Designing a nanobody against a bacterial dinitrogenase iron-molybdenum cofactor biosynthesis domain-containing protein

A leucine on a helix, flanked by an alanine and an isoleucine, marks the binding site on this protein, and a tyrosine-bearing strand lies nearby. All structures and binding effects described here are inferred by computation, not observed.

Target sequence (possibly a single domain): MKIAVAAVGKDPISEISPRSGRSKFYLIFDDRVNLLEVLSNPFSRGGGGAGFGVAKMLADKKVDIVIGNQKGEHFEEALQARGIEYYQMTGAAKDAVALILGTEKKKEA

Starting nanobody: DVQLVESGGGSVQAGGSLRLSCAASGRTSSITVMAWFRQAPGKEREFVVAIRWSDGFTSYADSVKGRFTISVDNAKDTVYLQMNSLKPEDTAVYYCAAIDRDKKKGPSWHYWGLGTQVTVSS

Predicted complex (target, then binder):
Amino acid sequence: MKIAVAAVGKDPISEISPRSGRSKFYLIFDDRVNLLEVLSNPFSRGGGGAGFGVAKMLADKKVDIVIGNQKGEHFEEALQARGIEYYQMTGAAKDAVALILGTEKKKEA
Amino acid sequence: DVQLVESGGGSVQAGGSLRLSCAASGRTSSITVMAWFRQAPGKEREFVVAIRWSDGFTSYADSVKGRFTISVDNAKDTVYLQMNSLKPEDTAVYYCAAIDRDKKKGPSWHYWGLGTQVTVSS
């Protein structure tokens, strides 16, 4: 299981970005809160369609869950179309992942 | 199904305290995370704090750290929000929300209460 966090920085203690579909980075964690990968967002400064582009990029990385702050309607819609769950939260990326894992990791052997 | 009912809202002077409750009627063990959100007039609803039922792990928004404390009472299926050192900026409708691990689709915070008004006068 992979969890992506829209983050303002590259390290696990980075804050969740206020703009989920246009954050500078996406931090991808496994189900043990290990940081697997840091993605720079190629759509953060681009034109329209950023939410759709990010959703496709994260789906190609086999992300199951996205954690972010404020969403654009296109980003959440694009995630839902791909079966990716979205949770609105703030705080440090690592803490938000740890909180959600008790929900998803338990009972899934 | 779970039904979330908030209570404890009201008016208080700046620097005061309030304690909100969220009764989770019909809660089963599939309801694993509870949260408080708030919405001030003219603003989008924002995350305040979440708690995991199983072990009490929490995550707070920076704006409320050190002032607000979330807790749970498993026997009563109730979540509390102790709000201290209240500021006019805390004025909002406060909503309780929950995650159901058995739901796979739809909105991700799966259940919401109707909200309780908190007003902080300067």

Numbering is sequential along each chain, and all mutations are in the binder. Initially, the binder's Val33, Ala50 and Phe57 surround that leucine, the target's Leu99, while CDR3 and the framework lie along the target's Tyr86 to Thr90. Each design modifies the running best, at first the starting nanobody.

1. R52V + I99L is predicted to bind far worse, with no reliable pose. Arg52 in CDR2 had hydrogen-bonded to the backbone of the target's Ala98, which a valine side chain cannot do. The binder's Ile99, in CDR3, had rested on the target's Tyr87. Either change could be responsible, and neither is kept.

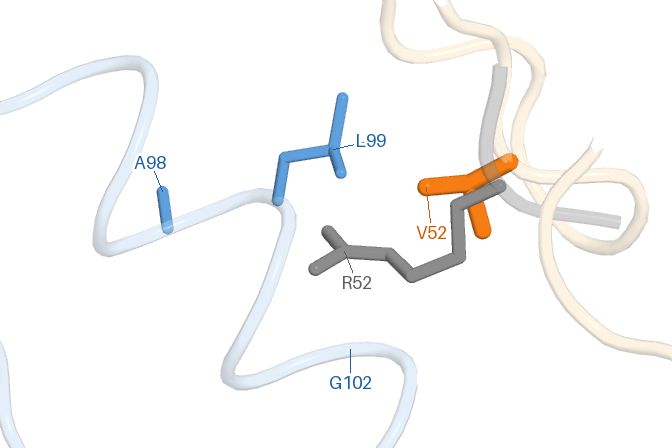
R52V near the target's Ala98, Leu99 and Gly102, with the old side chain gray, the new one orange and target residues blue. In every panel, a dashed line is a polar contact in that particular model; the text follows the consensus of the predictions, so the two can differ.

2. With V33Y + G106R, computed binding drops sharply and the placement becomes uncertain. Val33 in CDR1 had fitted against the target's Leu99, where a tyrosine ring may lack room. Gly106 in CDR3 only grazed the target's Gln80, but arginine adds bulk there too. Both are discarded.

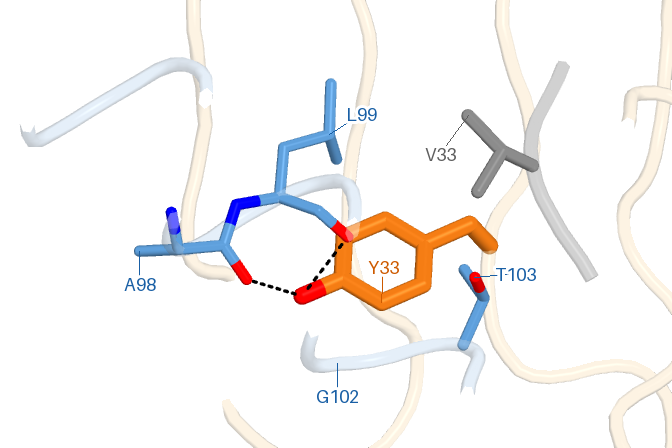
V33Y beside the target's Ala98, Leu99, Gly102 and Thr103.

3. A50L + G106S + S108R is far inferior by the score and yields no dependable complex. Ala50 in CDR2 had touched the target's Leu99, and Ser108 in CDR3 its Tyr86 and Tyr87. All three mutations enlarge small residues, so crowding is plausible. The start remains the running best.

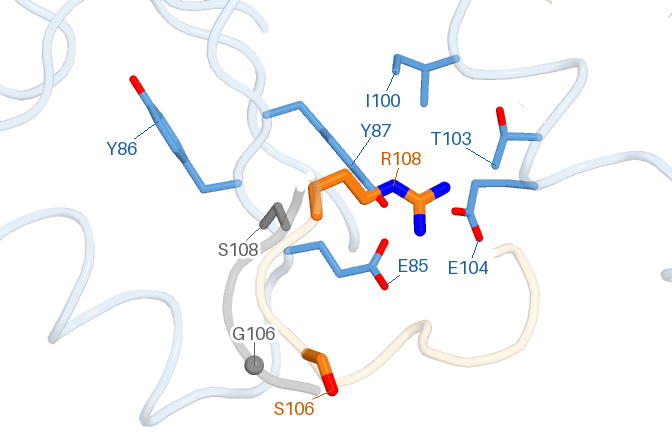
S108R and G106S, overlaid on the earlier pose, with the target's Glu85, Tyr86 and Tyr87.

4. V33W + R101E makes the modelled interaction much weaker, leaving the pose unresolved. Tryptophan may be too large for valine's place against the target's Leu99. The other mutation reverses a CDR3 charge that had only brushed the target's Thr103. The pair is dropped.

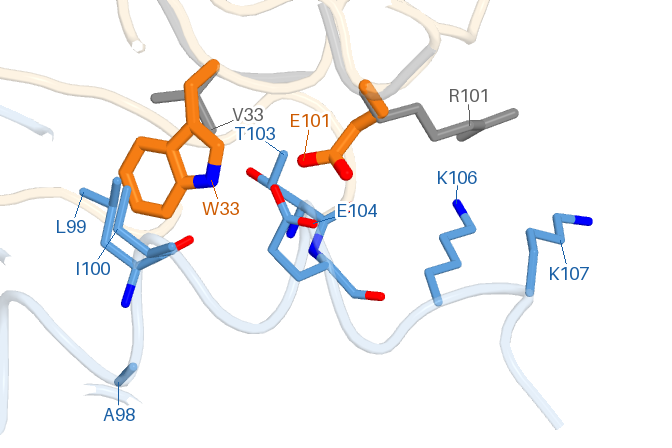
V33W and R101E, overlaid on the earlier pose, with the target's Leu99, Thr103 and Glu104.

5. For V33S + I99L + S108M, predicted binding is far worse, and no arrangement is convincing. Serine offers less nonpolar surface to the target's Leu99, while leucine and methionine reshape the binder surface facing the target's Tyr86 and Tyr87. These effects cannot be separated, and none of the mutations survives.

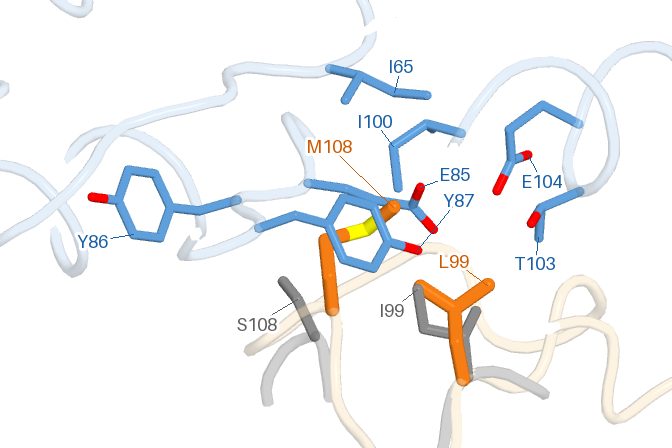
S108M and I99L, overlaid on the earlier pose, with the target's Tyr86, Tyr87 and Ile100.

6. Computed binding goes down with V33I + F57H. Ile33 keeps the contact with the target's Leu99 and also reaches Ile100. In CDR2, His57 still meets the target's Ala98 and Leu99 but loses Asp95. The smaller, more polar ring may cover this helix less well, and the running best stands.

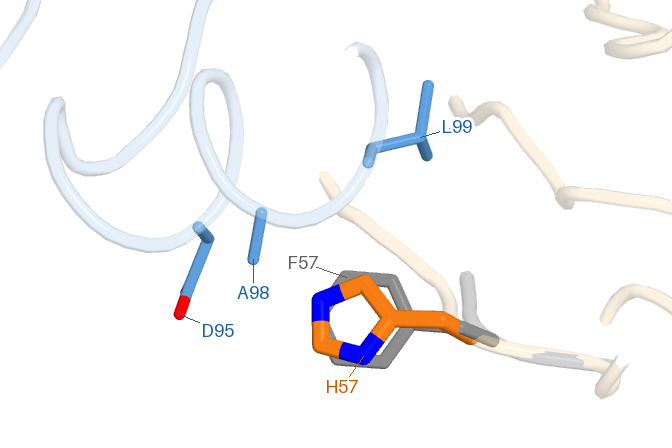
F57H against the target's Asp95, Ala98 and Leu99.

7. S29F + T58S is superior by the score and becomes the running best. Position 29 in CDR1 has no consistent contact before or after, and position 58 in CDR2 gives up a faint one with the target's Leu99. The gains appear in CDR3: Trp109 now meets the target's Met89, and His110 rests on and hydrogen-bonds to its Tyr87. Any benefit seems indirect.

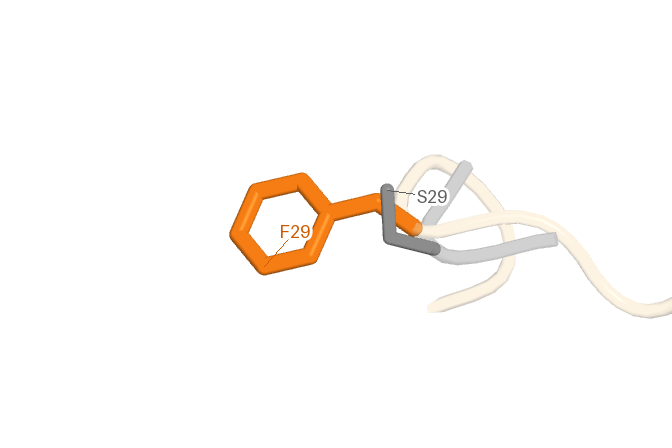
S29F, with no target residue near enough to draw.

8. V33L + R52Y weakens the modelled interaction greatly, and no trustworthy pose emerges. Leucine enlarges a side chain that now only skims the target's Leu99. Tyrosine replaces the flexible arginine that bonded to the backbone of the target's Ala98 with a rigid ring. Design 7 stays the running best.

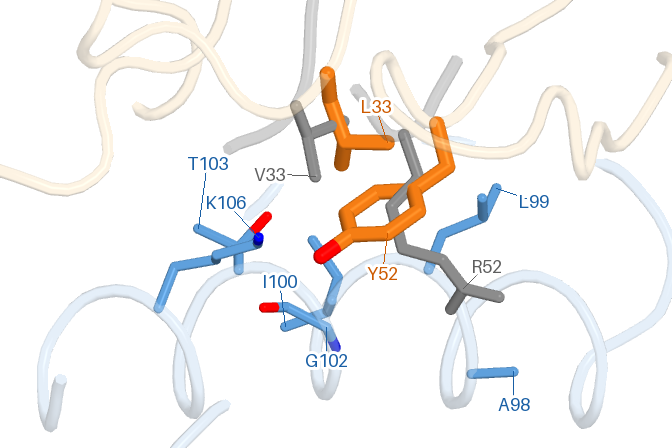
R52Y and V33L near the target's Ala98, Leu99 and Gly102.

9. I99V + G106D leaves computed binding essentially unchanged. The binder's Val99 preserves the contact with the target's Tyr87 and adds Thr103, while Asp106, like the glycine, finds no lasting partner. Valine shares isoleucine's branching at the beta carbon, which may explain the tolerance. Neither mutation is adopted.

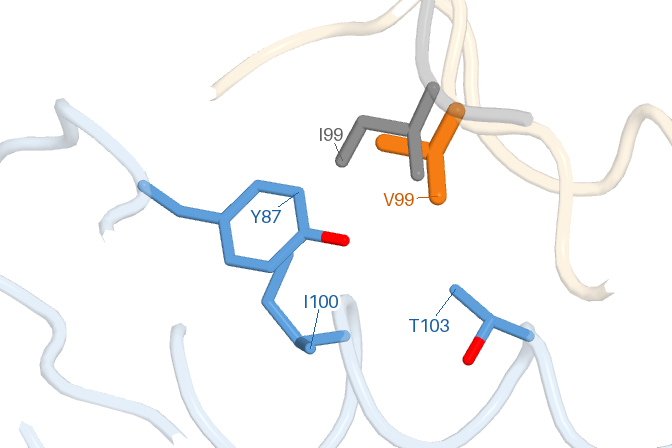
I99V with the target's Tyr87, Ile100 and Thr103.

10. W53P + K104R + P107N is predicted to bind better and takes over as the running best. In CDR3, Arg104 forms a salt bridge with the target's Glu85, which lysine scarcely reached, and Asn107 gains a contact with the target's Gln80. Position 53 in CDR2 remains uninvolved. The pose shifts, and the binder's Ser108 trades its side-chain contacts with the target's Tyr86 for a hydrogen bond between backbones. No mutation can be credited alone.

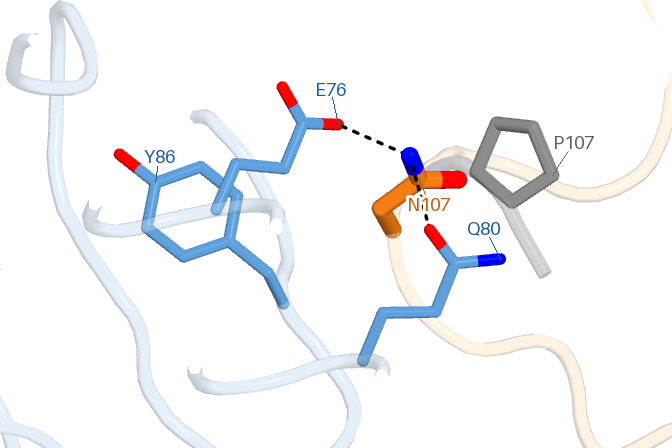
P107N near the target's Glu76, Gln80 and Tyr86.

11. I51P + S54N + N107Y is far inferior by the score, with no credible placement. Ile51 and Ser54 had little or no contact, but proline could distort CDR2. Tyrosine also adds bulk where Asn107 met the target's Gln80. Design 10 is retained.

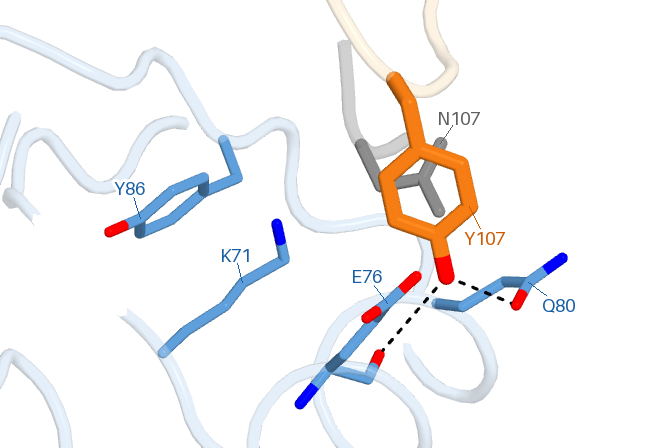
N107Y among the target's Lys71, Glu76, Gln80 and Tyr86.

12. Under F57I + I99W, computed binding falls steeply and the complex becomes ill-defined. Position 57 loses the flat ring that covered the target's Asp95 and Leu99, and the binder's position 99 presents a much larger group to the target's Tyr87. Either could spoil the fit, and both are rejected.

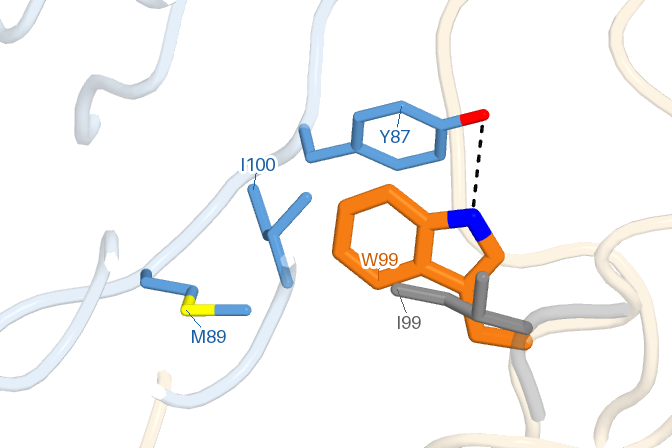
I99W beside the target's Tyr87, Met89 and Ile100.

13. The modelled interaction gets weaker with R104E + H110I. The binder's Glu104 replaces the salt bridge to the target's Glu85 with a marginal contact between like charges. Ile110 loses histidine's hydrogen bond and packing with the target's Tyr87, and Trp109 leaves the target's Met89. These losses probably explain the decline, and the pair is not kept.

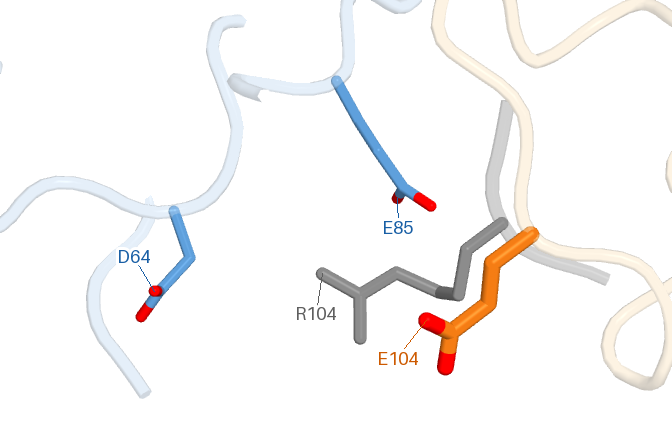
R104E near the target's Asp64 and Glu85.

14. A50G + S54F + F57N is predicted to bind worse. Gly50 loses a light touch on the target's Met89, Phe54 finds no partner, and Asn57 only skims the helix that phenylalanine covered. The binder's Arg52 and Ser59 pick up the target's Leu99 and Asp95 respectively, but His110 leaves the target's Tyr87. The gains apparently fall short, so design 10 stands.

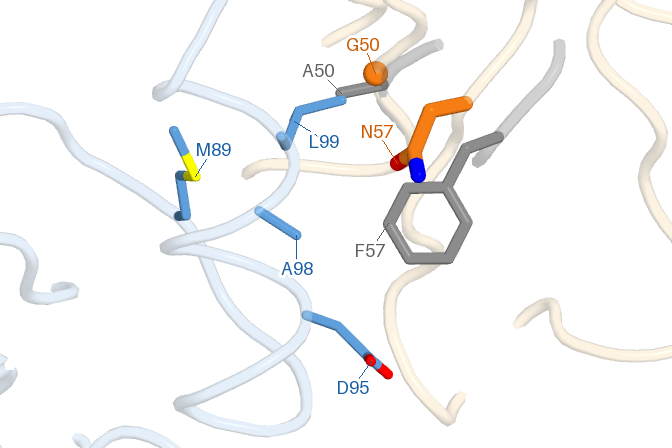
F57N and A50G with the target's Met89, Asp95, Ala98 and Leu99.

15. F57Y + N107T is inferior by the score. Tyr57 keeps the ring contacts, reaches the target's Ala98 and hydrogen-bonds to its Asp95, while Ser108 regains a bond to the backbone of the target's Tyr86. Thr107, however, loses the target's Gln80. That loss may outweigh the additions, though the contacts do not settle it. Both mutations are set aside.

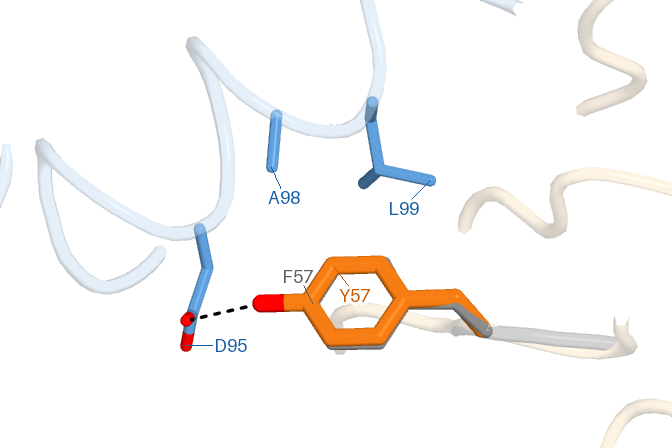
F57Y against the target's Asp95, Ala98 and Leu99.

16. R52Q + F57R lowers computed binding. Gln52 bonds to the backbone of the target's Gly102 instead of Ala98. Arg57 lies on the target's Ala98 and Leu99 but loses Asp95, forming no salt bridge despite their opposite charges. The original pair seems to fit this helix better and stays.

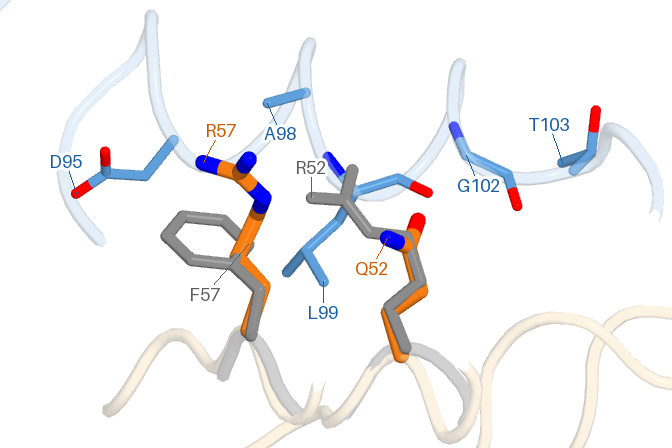
R52Q and F57R with the target's Asp95, Ala98, Leu99 and Gly102.

17. T32G + I51D gives a weaker modelled interaction and is discarded. Gly32 in CDR1 loses a faint contact with the target's Gly102, Asp51 grazes its Leu99 as isoleucine did, and the binder's Lys105 gains a backbone hydrogen bond to the target's Glu85. These small changes explain little; a charge at the normally buried position 51 might unsettle CDR2.

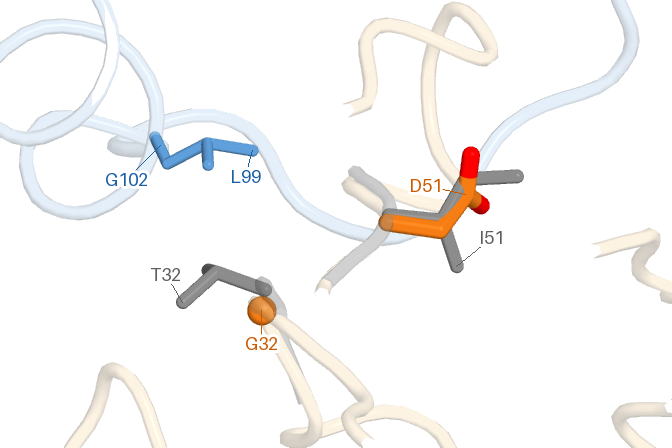
T32G and I51D near the target's Leu99 and Gly102.

18. With V33T + K105R, computed binding goes up, and both mutations are kept. Threonine has valine's shape, so it still fits against the target's Leu99, and its hydroxyl adds a hydrogen bond to that residue's backbone. The binder's Arg105 only brushes the target's Glu85 and Tyr87, while its Ile99 gains the target's Ile100. Thr33 is the likelier contributor, though it is not tested alone.

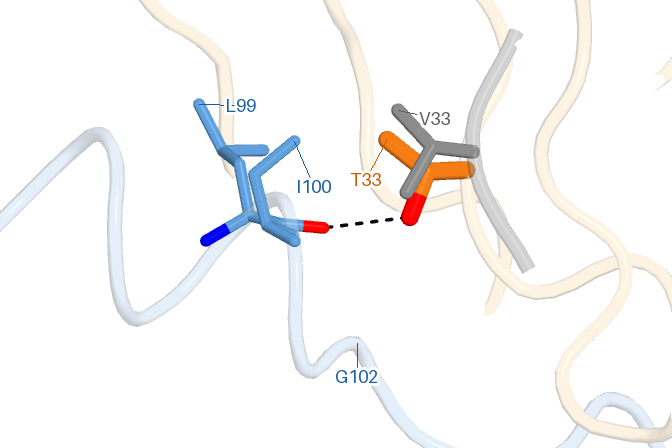
V33T with the target's Leu99, Ile100 and Gly102.

Design 18 is the best overall, with a confidently modelled interface and far better predicted binding than the start. It carries S29F + V33T + W53P + T58S + K104R + K105R + P107N.

Final nanobody: DVQLVESGGGSVQAGGSLRLSCAASGRTFSITTMAWFRQAPGKEREFVVAIRPSDGFSSYADSVKGRFTISVDNAKDTVYLQMNSLKPEDTAVYYCAAIDRDKRRGNSWHYWGLGTQVTVSS

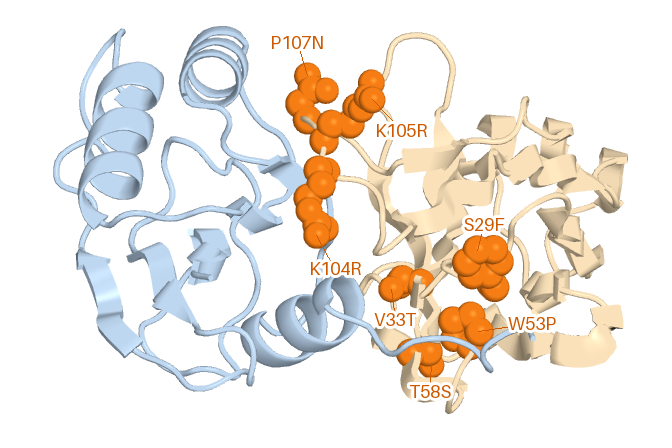
The final complex, with the target pale blue, the binder pale orange and side chains that differ from the start as orange spheres.

At the target's helix around Leu99, the predictions favor close nonpolar packing together with hydrogen bonds to the backbone. The binder supplies these with a small, beta-branched Thr33, a long hydrogen-bond donor in Arg52 and an aromatic Phe57.

Along the target's Tyr86 to Thr90, they favor backbone hydrogen bonds from the binder's Arg45, Gly106 and Ser108, and ring packing from Phe37, Phe47, Trp109 and His110. The target's Tyr87 appears to suit histidine at binder position 110 and isoleucine or valine at 99. A modest polar residue, Asn107, serves the target's Glu76 and Gln80. Arginine at binder position 104 looks preferable to glutamate, although its salt bridge to the target's Glu85 is not among the final model's contacts.

The predictions argue against bulky residues at binder positions 33, 99 and 108, against replacing Arg52 or Phe57, and against proline or aspartate at 51. Since these mutations all come in combination, each warning is an inference.